# Shaping a nanobody against a DUF4936 protein

The binder covers a largely helical surface of its target, a DUF4936 domain-containing protein from Betaproteobacteria. All structures here are predicted, and every verdict on binding is computed from them rather than measured.

Target sequence: MLLNFYIYYRVAPTEAARMRAVVDAVQSALRRDTGIQGRLLRRDDDPSTWMEIYEGVTDPPRFEAALERLLAQHGFDGCLAADARRHTERFTLF

Starting nanobody: QVQLQESGGGLVQAGGSLRLSCAASGSILSDNIMGWYRQAPGKQREFVAISYDGKTEYAGSVKGRFTISRDNAKNTVYLQMNSLEPEDTAVYYCNVLKGRGNYWGQGTQVTVSA

Co-folded model of the target and the binder:
Amino acid sequence: MLLNFYIYYRVAPTEAARMRAVVDAVQSALRRDTGIQGRLLRRDDDPSTWMEIYEGVTDPPRFEAALERLLAQHGFDGCLAADARRHTERFTLF
Amino acid sequence: QVQLQESGGGLVQAGGSLRLSCAASGSILSDNIMGWYRQAPGKQREFVAISYDGKTEYAGSVKGRFTISRDNAKNTVYLQMNSLEPEDTAVYYCNVLKGRGNYWGQGTQVTVSA
């Protein structure tokens, strides 16, 4: 089963540089570990809202475990805006 | 747990240079994300420079004038500040992200006179 991940959250402006560094490091390591090249986008009309995209995932449980481990390793939670949370949407081609 | 101590601040005339140091207690790995931030009176803390995974990034207002570097053997990160302007006056803070921890120093004052 191919799964596509669309993940979004809010980032305070004062945390943006750190969060960008965290996500870049996580995505680089994730590509090495899983072969999946992620992307990082910012909502055009709300720059505090970011989206990570990971497409073509063939082993979702393994991919999600790797992603969660790397986020913890690089301090992702310490960079989230107050009251923000990481929203994960999973889509398949139909 | 990481404790951070900044040093090297002071009073300098516009056009001058300063080098800030941030000594870390405890183990710092080469992959830890380290950076400098600053806060002027009455303003929010703002990004200055960050170093991670062999990369560096700078705020636009300091790019070309400031250089972040690190000496992992000494658990120390530096900020070389050249061509200082009065607008650079602020308390400068060192930051380290390690695991779930987000660590900050107490800050060092930099004052740039006209």

Residues are numbered sequentially along each chain, without an antibody numbering scheme. Each candidate carries replacements in the binder and is compared with the current lead, initially the starting nanobody.

## 1. K55A, N95I and G99Y

Q: True or false: this candidate is predicted to bind less tightly than the current lead.

A: True, far less tightly. In the lead, CDR2's K55 forms a salt bridge with target D24. In CDR3, N95 lies against target R18, and G99 makes a backbone hydrogen bond with target G75. The candidate cannot be placed reliably, and no single replacement can be blamed.

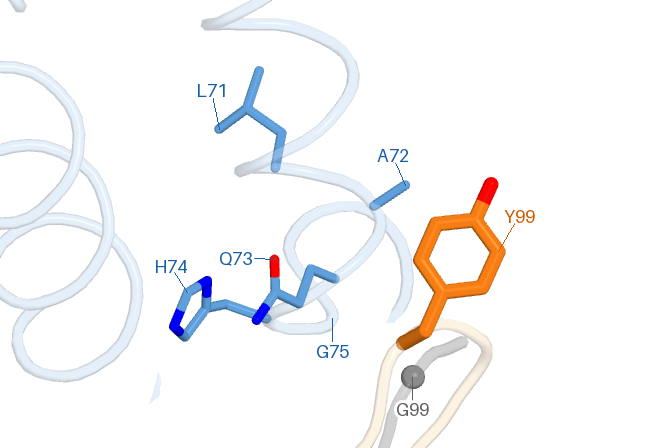
G99Y, overlaid on the earlier pose near target Q73, H74 and G75, with the old side chain gray, the new one orange and target residues blue. In every panel, a dashed line is a polar contact in that particular model; some don't hold up in repeat predictions, and the text doesn't count them.

## 2. I50R

Q: Does I50R strengthen or weaken the modelled complex?

A: It weakens it greatly. I50, in CDR2, rests against target R18. With arginine there, no dependable pose emerges, plausibly because a long, positive side chain crowds and repels the target's own arginine.

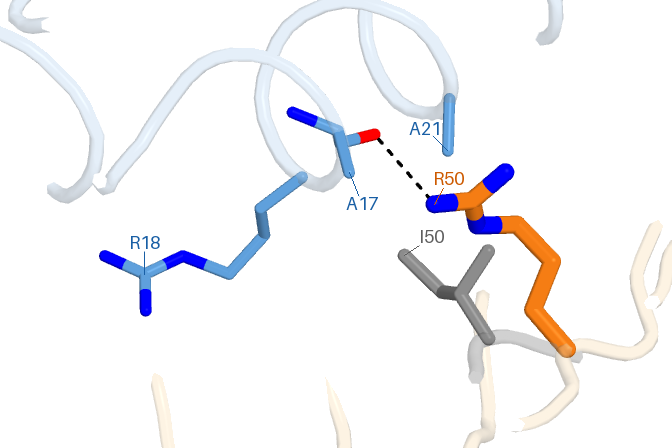
I50R near target A17, R18 and A21.

## 3. L97S

Q: Tell me whether L97S affects predicted binding.

A: It seems to: binding weakens sharply. CDR3's L97 contacts target R18 and C79. Small, polar serine probably cannot cover that surface, and the candidate's placement becomes uncertain.

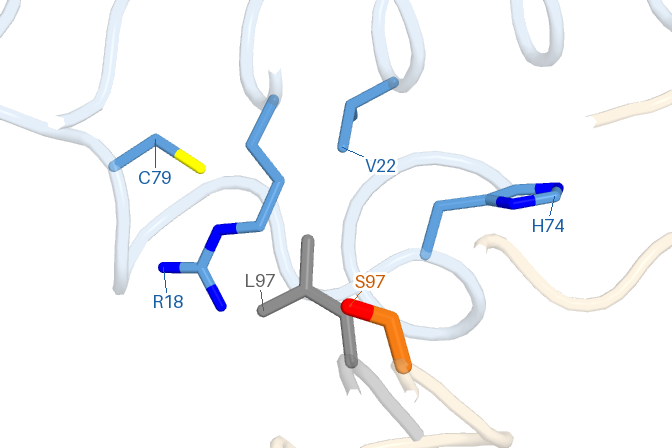
L97S near target R18, V22 and C79.

## 4. I33F

Q: Does the I33F candidate lose predicted affinity?

A: No, it gains affinity and becomes the current lead. In CDR1, I33 touches target A21 and V22. Phenylalanine keeps those contacts and reaches target A25 and H74, so its broad ring appears to cover this mostly nonpolar patch better. Elsewhere, binder N95 gains a hydrogen bond to target R18, framework Y37 loses its hydrogen bond and packing with R18, and binder L97 leaves target C79.

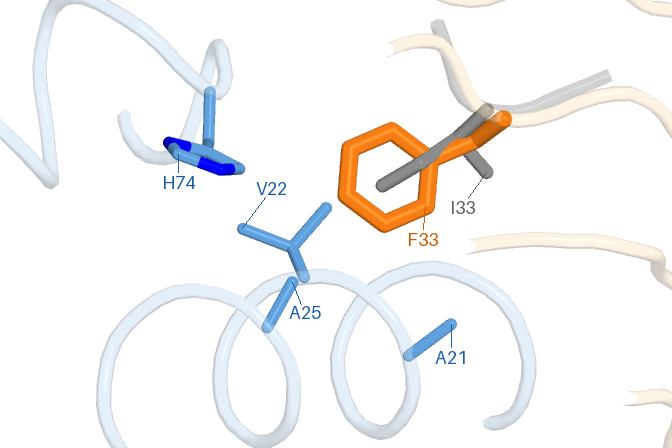
I33F with target A21, V22, A25 and H74.

## 5. F33A

Q: True or false: F33A is expected to bind less tightly than the current lead.

A: True, by a wide margin. No convincing pose is found. Alanine's methyl group is presumably too small to replace the ring against target A21, V22, A25 and H74.

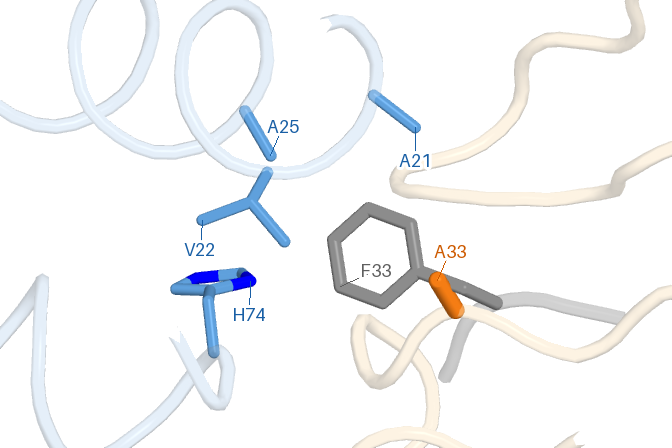
F33A near target A21, V22, A25 and H74.

## 6. F33L, Y52Q and N102Q

Q: Do these replacements strengthen or weaken the predicted complex?

A: They weaken it severely, leaving no reliable pose. Besides the F33 ring, they remove CDR2's Y52, which lies against target A21 and D24 and hydrogen-bonds to D24. They also lengthen CDR3's N102, which only grazes target R18. Their separate effects are unknown.

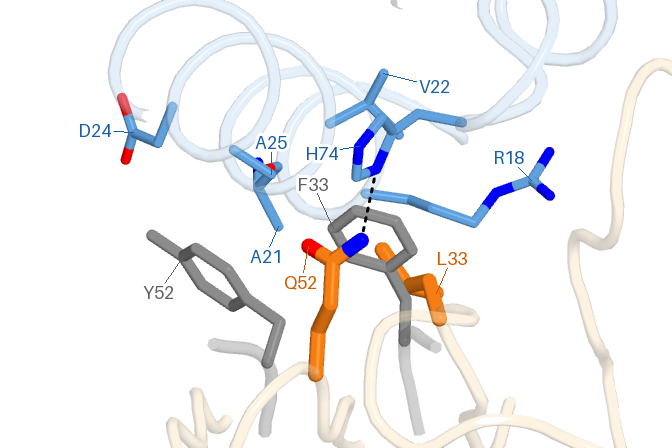
F33L and Y52Q near target A21, V22, D24 and H74.

## 7. Y52V, K55Y and L97Y

Q: Tell me whether this combination affects modelled binding.

A: It seems to: binding falls steeply, and the pose is uncertain. Valine cannot make Y52's hydrogen bond to target D24, nor tyrosine K55's salt bridge. Those losses may explain the result, but position 97, beside target R18, changes too.

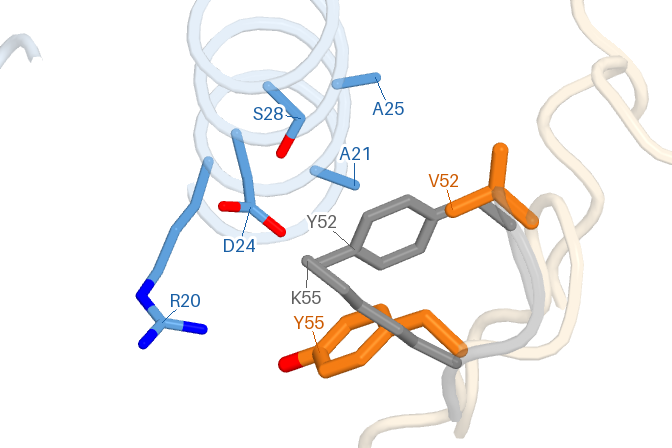
K55Y and Y52V, overlaid on the earlier pose near target A21, D24 and A25.

## 8. Y52K, K55V and N95V

Q: Does this candidate lose predicted affinity?

A: Yes, a great deal, and it has no trustworthy pose. The lead's side chains that bond to target D24 are replaced, as is N95, which hydrogen-bonds to target R18. A lysine at position 52 apparently does not compensate.

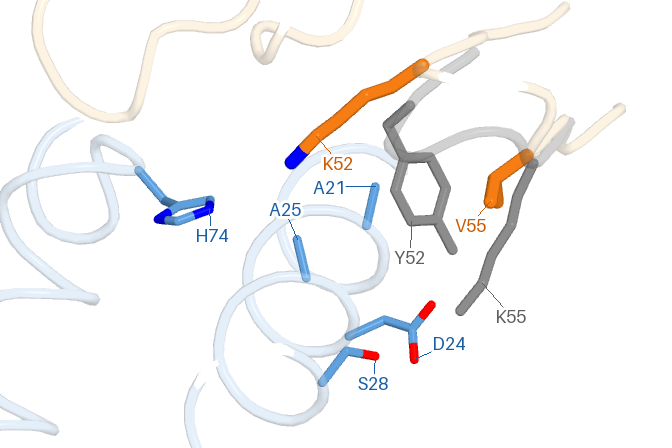
Y52K and K55V, overlaid on the earlier pose near target A21, D24 and A25.

## 9. N102Y

Q: True or false: N102Y is predicted to bind less tightly than the current lead.

A: True, much less tightly, with no settled placement. N102 only brushes target R18, so lost contact explains little. A bulky ring may not fit there.

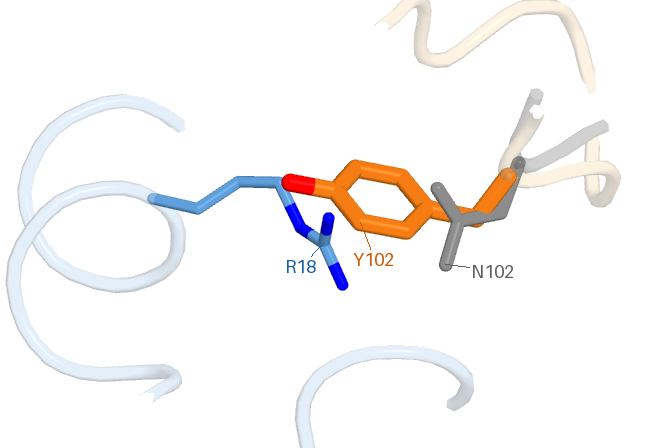
N102Y, overlaid on the earlier pose near target R18.

## 10. D53A

Q: Does D53A strengthen or weaken the computed complex?

A: It weakens it greatly, and the pose becomes unreliable. CDR2's D53 makes only glancing contact with target A25 and S28, which does not explain so large an effect. The aspartate might help shape its loop.

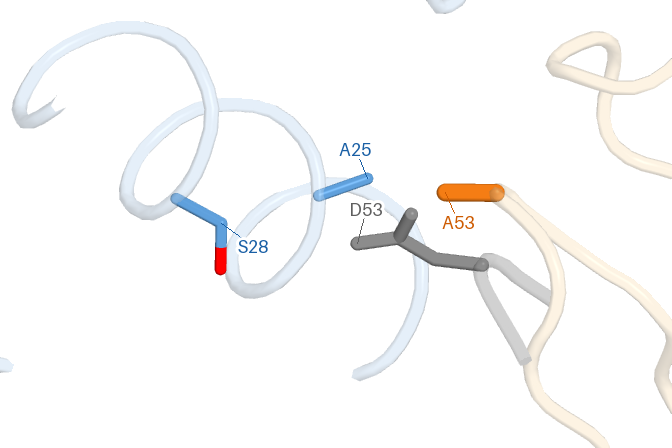
D53A near target A25 and S28.

## 11. F33Y, Y52V and D53V

Q: Tell me whether these replacements affect predicted binding.

A: They seem to: binding weakens drastically, with no credible pose. Position 33 gains a hydroxyl near a mostly nonpolar patch, position 52 loses the ring and hydroxyl that meet target D24, and position 53 loses its charge. Any of these could contribute.

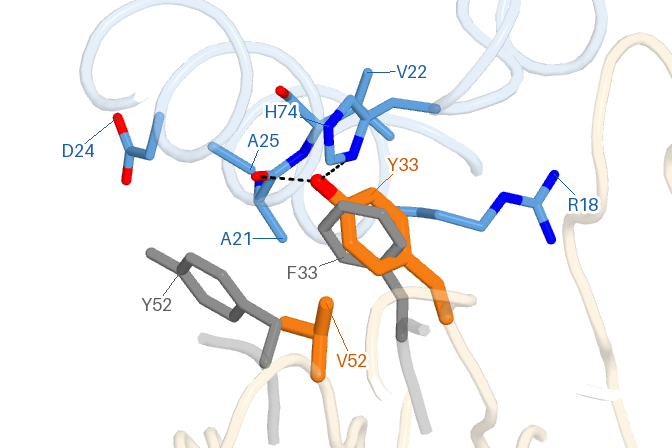
F33Y and Y52V near target A21, V22, D24 and H74.

## 12. F33I, Y52N and D53N

Q: Does this candidate lose expected affinity?

A: Yes, heavily, and it cannot be positioned with confidence. Isoleucine supports a pose in the starting design, so suspicion falls more on the CDR2 replacements. Asparagine may be too short to reproduce Y52's contacts with target A21 and D24, and it lacks D53's charge.

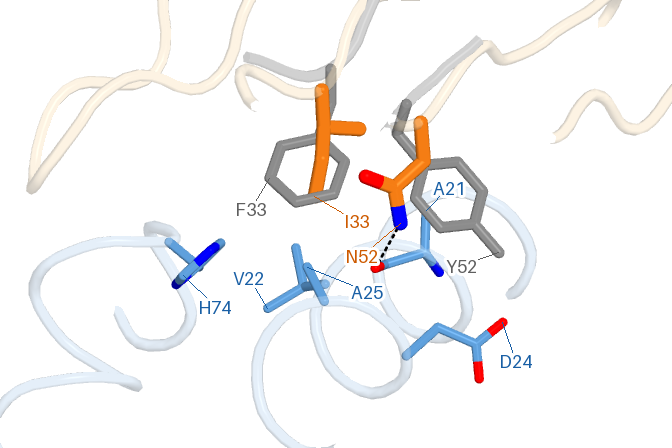
F33I and Y52N near target A21, V22, D24 and H74.

## 13. K98G

Q: True or false: K98G is predicted to bind less tightly than the current lead.

A: False; it binds far more tightly and becomes the current lead. CDR3's K98 has no consistent target contact. Glycine lightly touches target Q73, H74 and G75, while neighbouring binder G99 gains a backbone hydrogen bond with Q73. Glycine's small size and flexibility probably let the loop settle against the target.

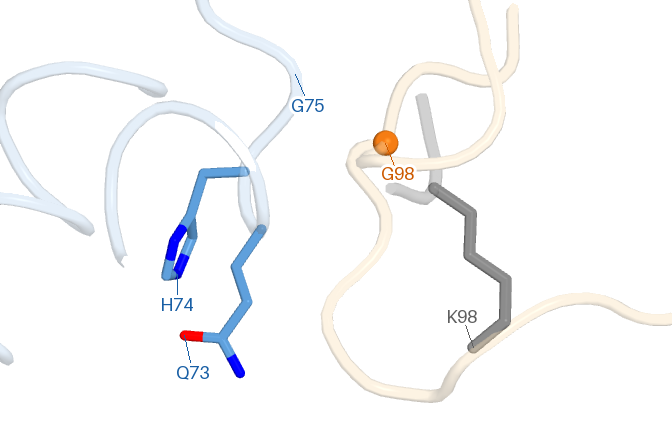
K98G beside target Q73, H74 and G75.

## 14. Y52W

Q: Does Y52W strengthen or weaken the modelled complex?

A: It does neither appreciably, so the lead stays. Like tyrosine, tryptophan contacts target A21 and D24 and hydrogen-bonds to D24. An added bond to the backbone of A21 brings no clear benefit. Both residues combine a ring with a hydrogen-bond donor, which may be why they perform alike.

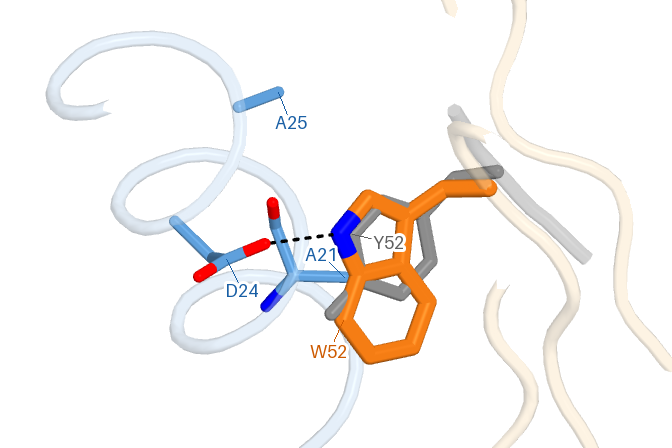
Y52W with target A21, D24 and A25.

## 15. L29S, D31T and L97Y

Q: Tell me whether this combination affects predicted binding.

A: It seems to: binding improves, and this becomes the current lead. L97 touches target R18 and G75. Tyrosine also reaches target V22 and C79 and hydrogen-bonds to the G75 backbone. In CDR1, position 29 has no steady contact before or after, and D31T gives up slight contact with target Q73 and H74. Y97 is the likeliest contributor, but it is not tested alone, and it also appears in candidate 7, which fares far worse.

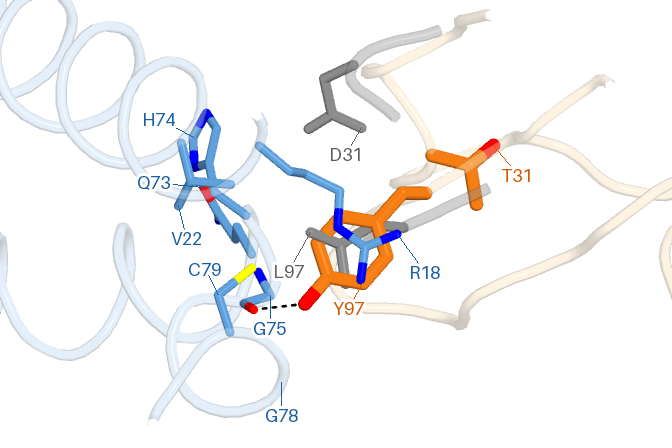
L97Y and D31T with target R18, V22, H74, G75 and C79.

## 16. Y52K

Q: Does the Y52K candidate lose predicted affinity?

A: Yes, a large amount, and no dependable pose remains. Y52 now lies against target A21, D24 and A25 and hydrogen-bonds to D24. Lysine could in principle pair with that aspartate, but its flexible chain probably substitutes poorly for the ring.

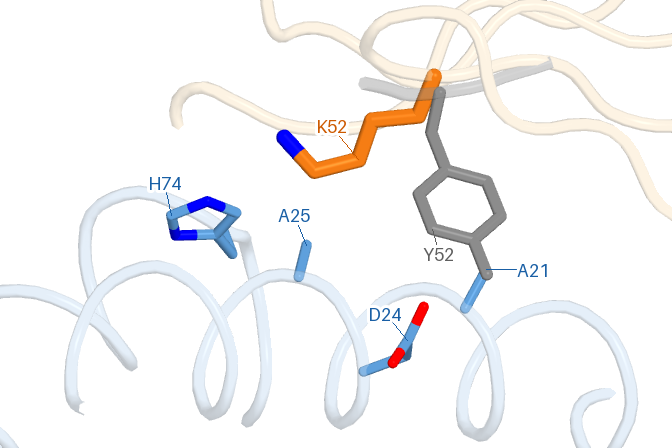
Y52K, overlaid on the earlier pose near target A21, D24 and A25.

## 17. F33L

Q: True or false: F33L is expected to bind less tightly than the current lead.

A: False; binding is roughly equal, and the lead stays. Of the ring's partners, target A21, V22, A25 and H74, leucine keeps only A21. Binder I50 and N102 lose, respectively, packing and a hydrogen bond with target R18. However, binder T31 now meets target Q73 and H74, which may offset the losses.

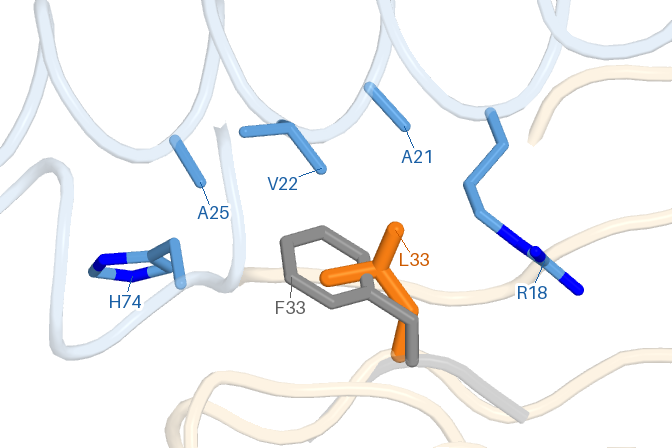
F33L near target A21, V22, A25 and H74.

## 18. F33H

Q: Does F33H strengthen or weaken the predicted complex?

A: It does neither to any clear degree, so the lead is kept. Histidine retains target A21 and V22, loses A25, and trades packing against target H74 for a hydrogen bond. Binder T31 gains contact with H74 and binder D53 forms a salt bridge with target R32, while binder I50 leaves target R18. These shifts appear to balance.

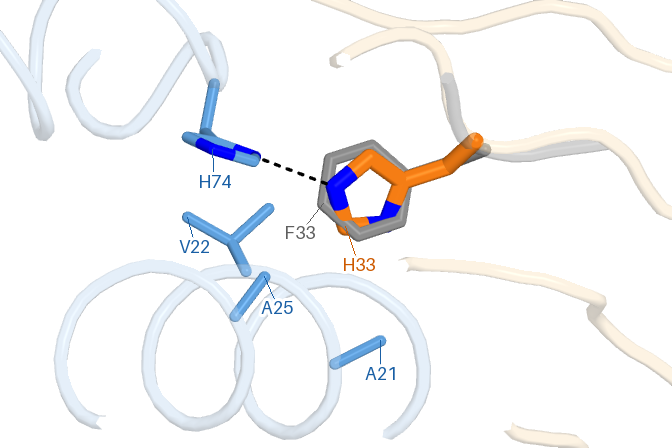
F33H with target A21, V22, A25 and H74.

## 19. Y52F

Q: Tell me whether Y52F affects modelled binding.

A: It seems to: binding weakens, and the lead stays. Without the hydroxyl, the hydrogen bond to target D24 disappears, and the ring leaves target A21 and D24 to lie against A25 and H74. Binder Y97 also loses target V22, and binder N102 its hydrogen bond to target R18. The hydroxyl probably holds the ring in place.

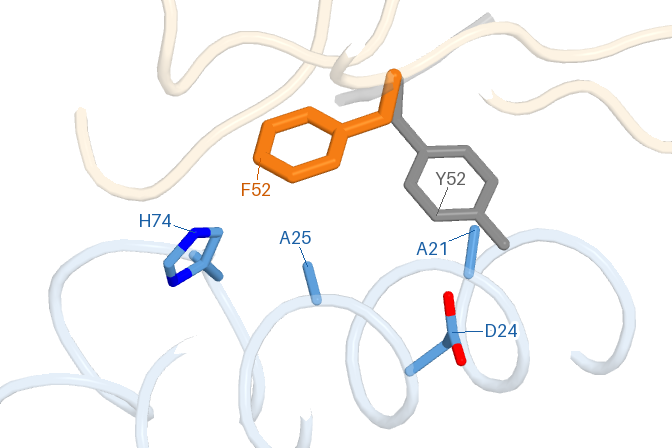
Y52F near target A21, D24, A25 and H74.

## What this target wants from a binder

The best design is candidate 15, carrying L29S, D31T, I33F, L97Y and K98G. Its modelled interface is confident, and it is predicted to bind far better than the starting nanobody.

Final sequence: QVQLQESGGGLVQAGGSLRLSCAASGSISSTNFMGWYRQAPGKQREFVAISYDGKTEYAGSVKGRFTISRDNAKNTVYLQMNSLEPEDTAVYYCNVYGGRGNYWGQGTQVTVSA

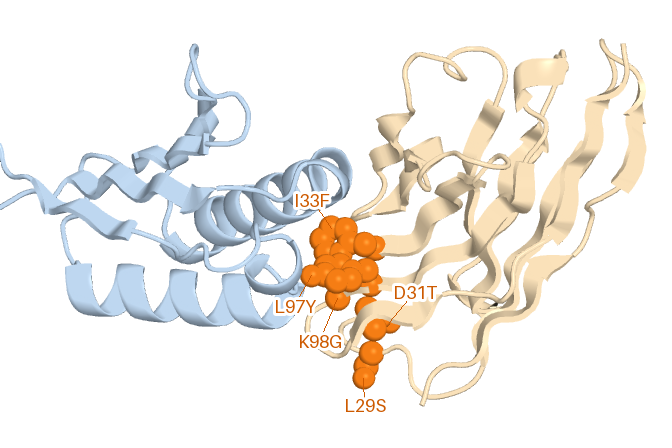
The whole final complex, with the target pale blue, the binder pale orange and side chains that differ from the start as orange spheres.

The predictions favor a substantial side chain at binder position 33, over target A21, V22, A25 and H74. Phenylalanine improves on isoleucine, and leucine or histidine does about as well as phenylalanine in the final design. At binder position 52, they favor a ring that can donate a hydrogen bond to target D24, either tyrosine or tryptophan. Binder K55 adds a salt bridge to D24, though it is never replaced alone.

Around target R18, the favored design has nonpolar I50 and hydrogen-bonding N95 and N102, with framework F47 against neighbouring target A17. In CDR3, a large residue at 97 covers the target surface around R18 and C79, and glycine at 98 appears to let G99 bond to the target's backbone.

The predictions argue against shrinking position 33 to alanine or 97 to serine, placing arginine at 50 or tyrosine at 102, and using lysine or phenylalanine at 52. They also favor keeping D53 over alanine, despite its slight contact with the target.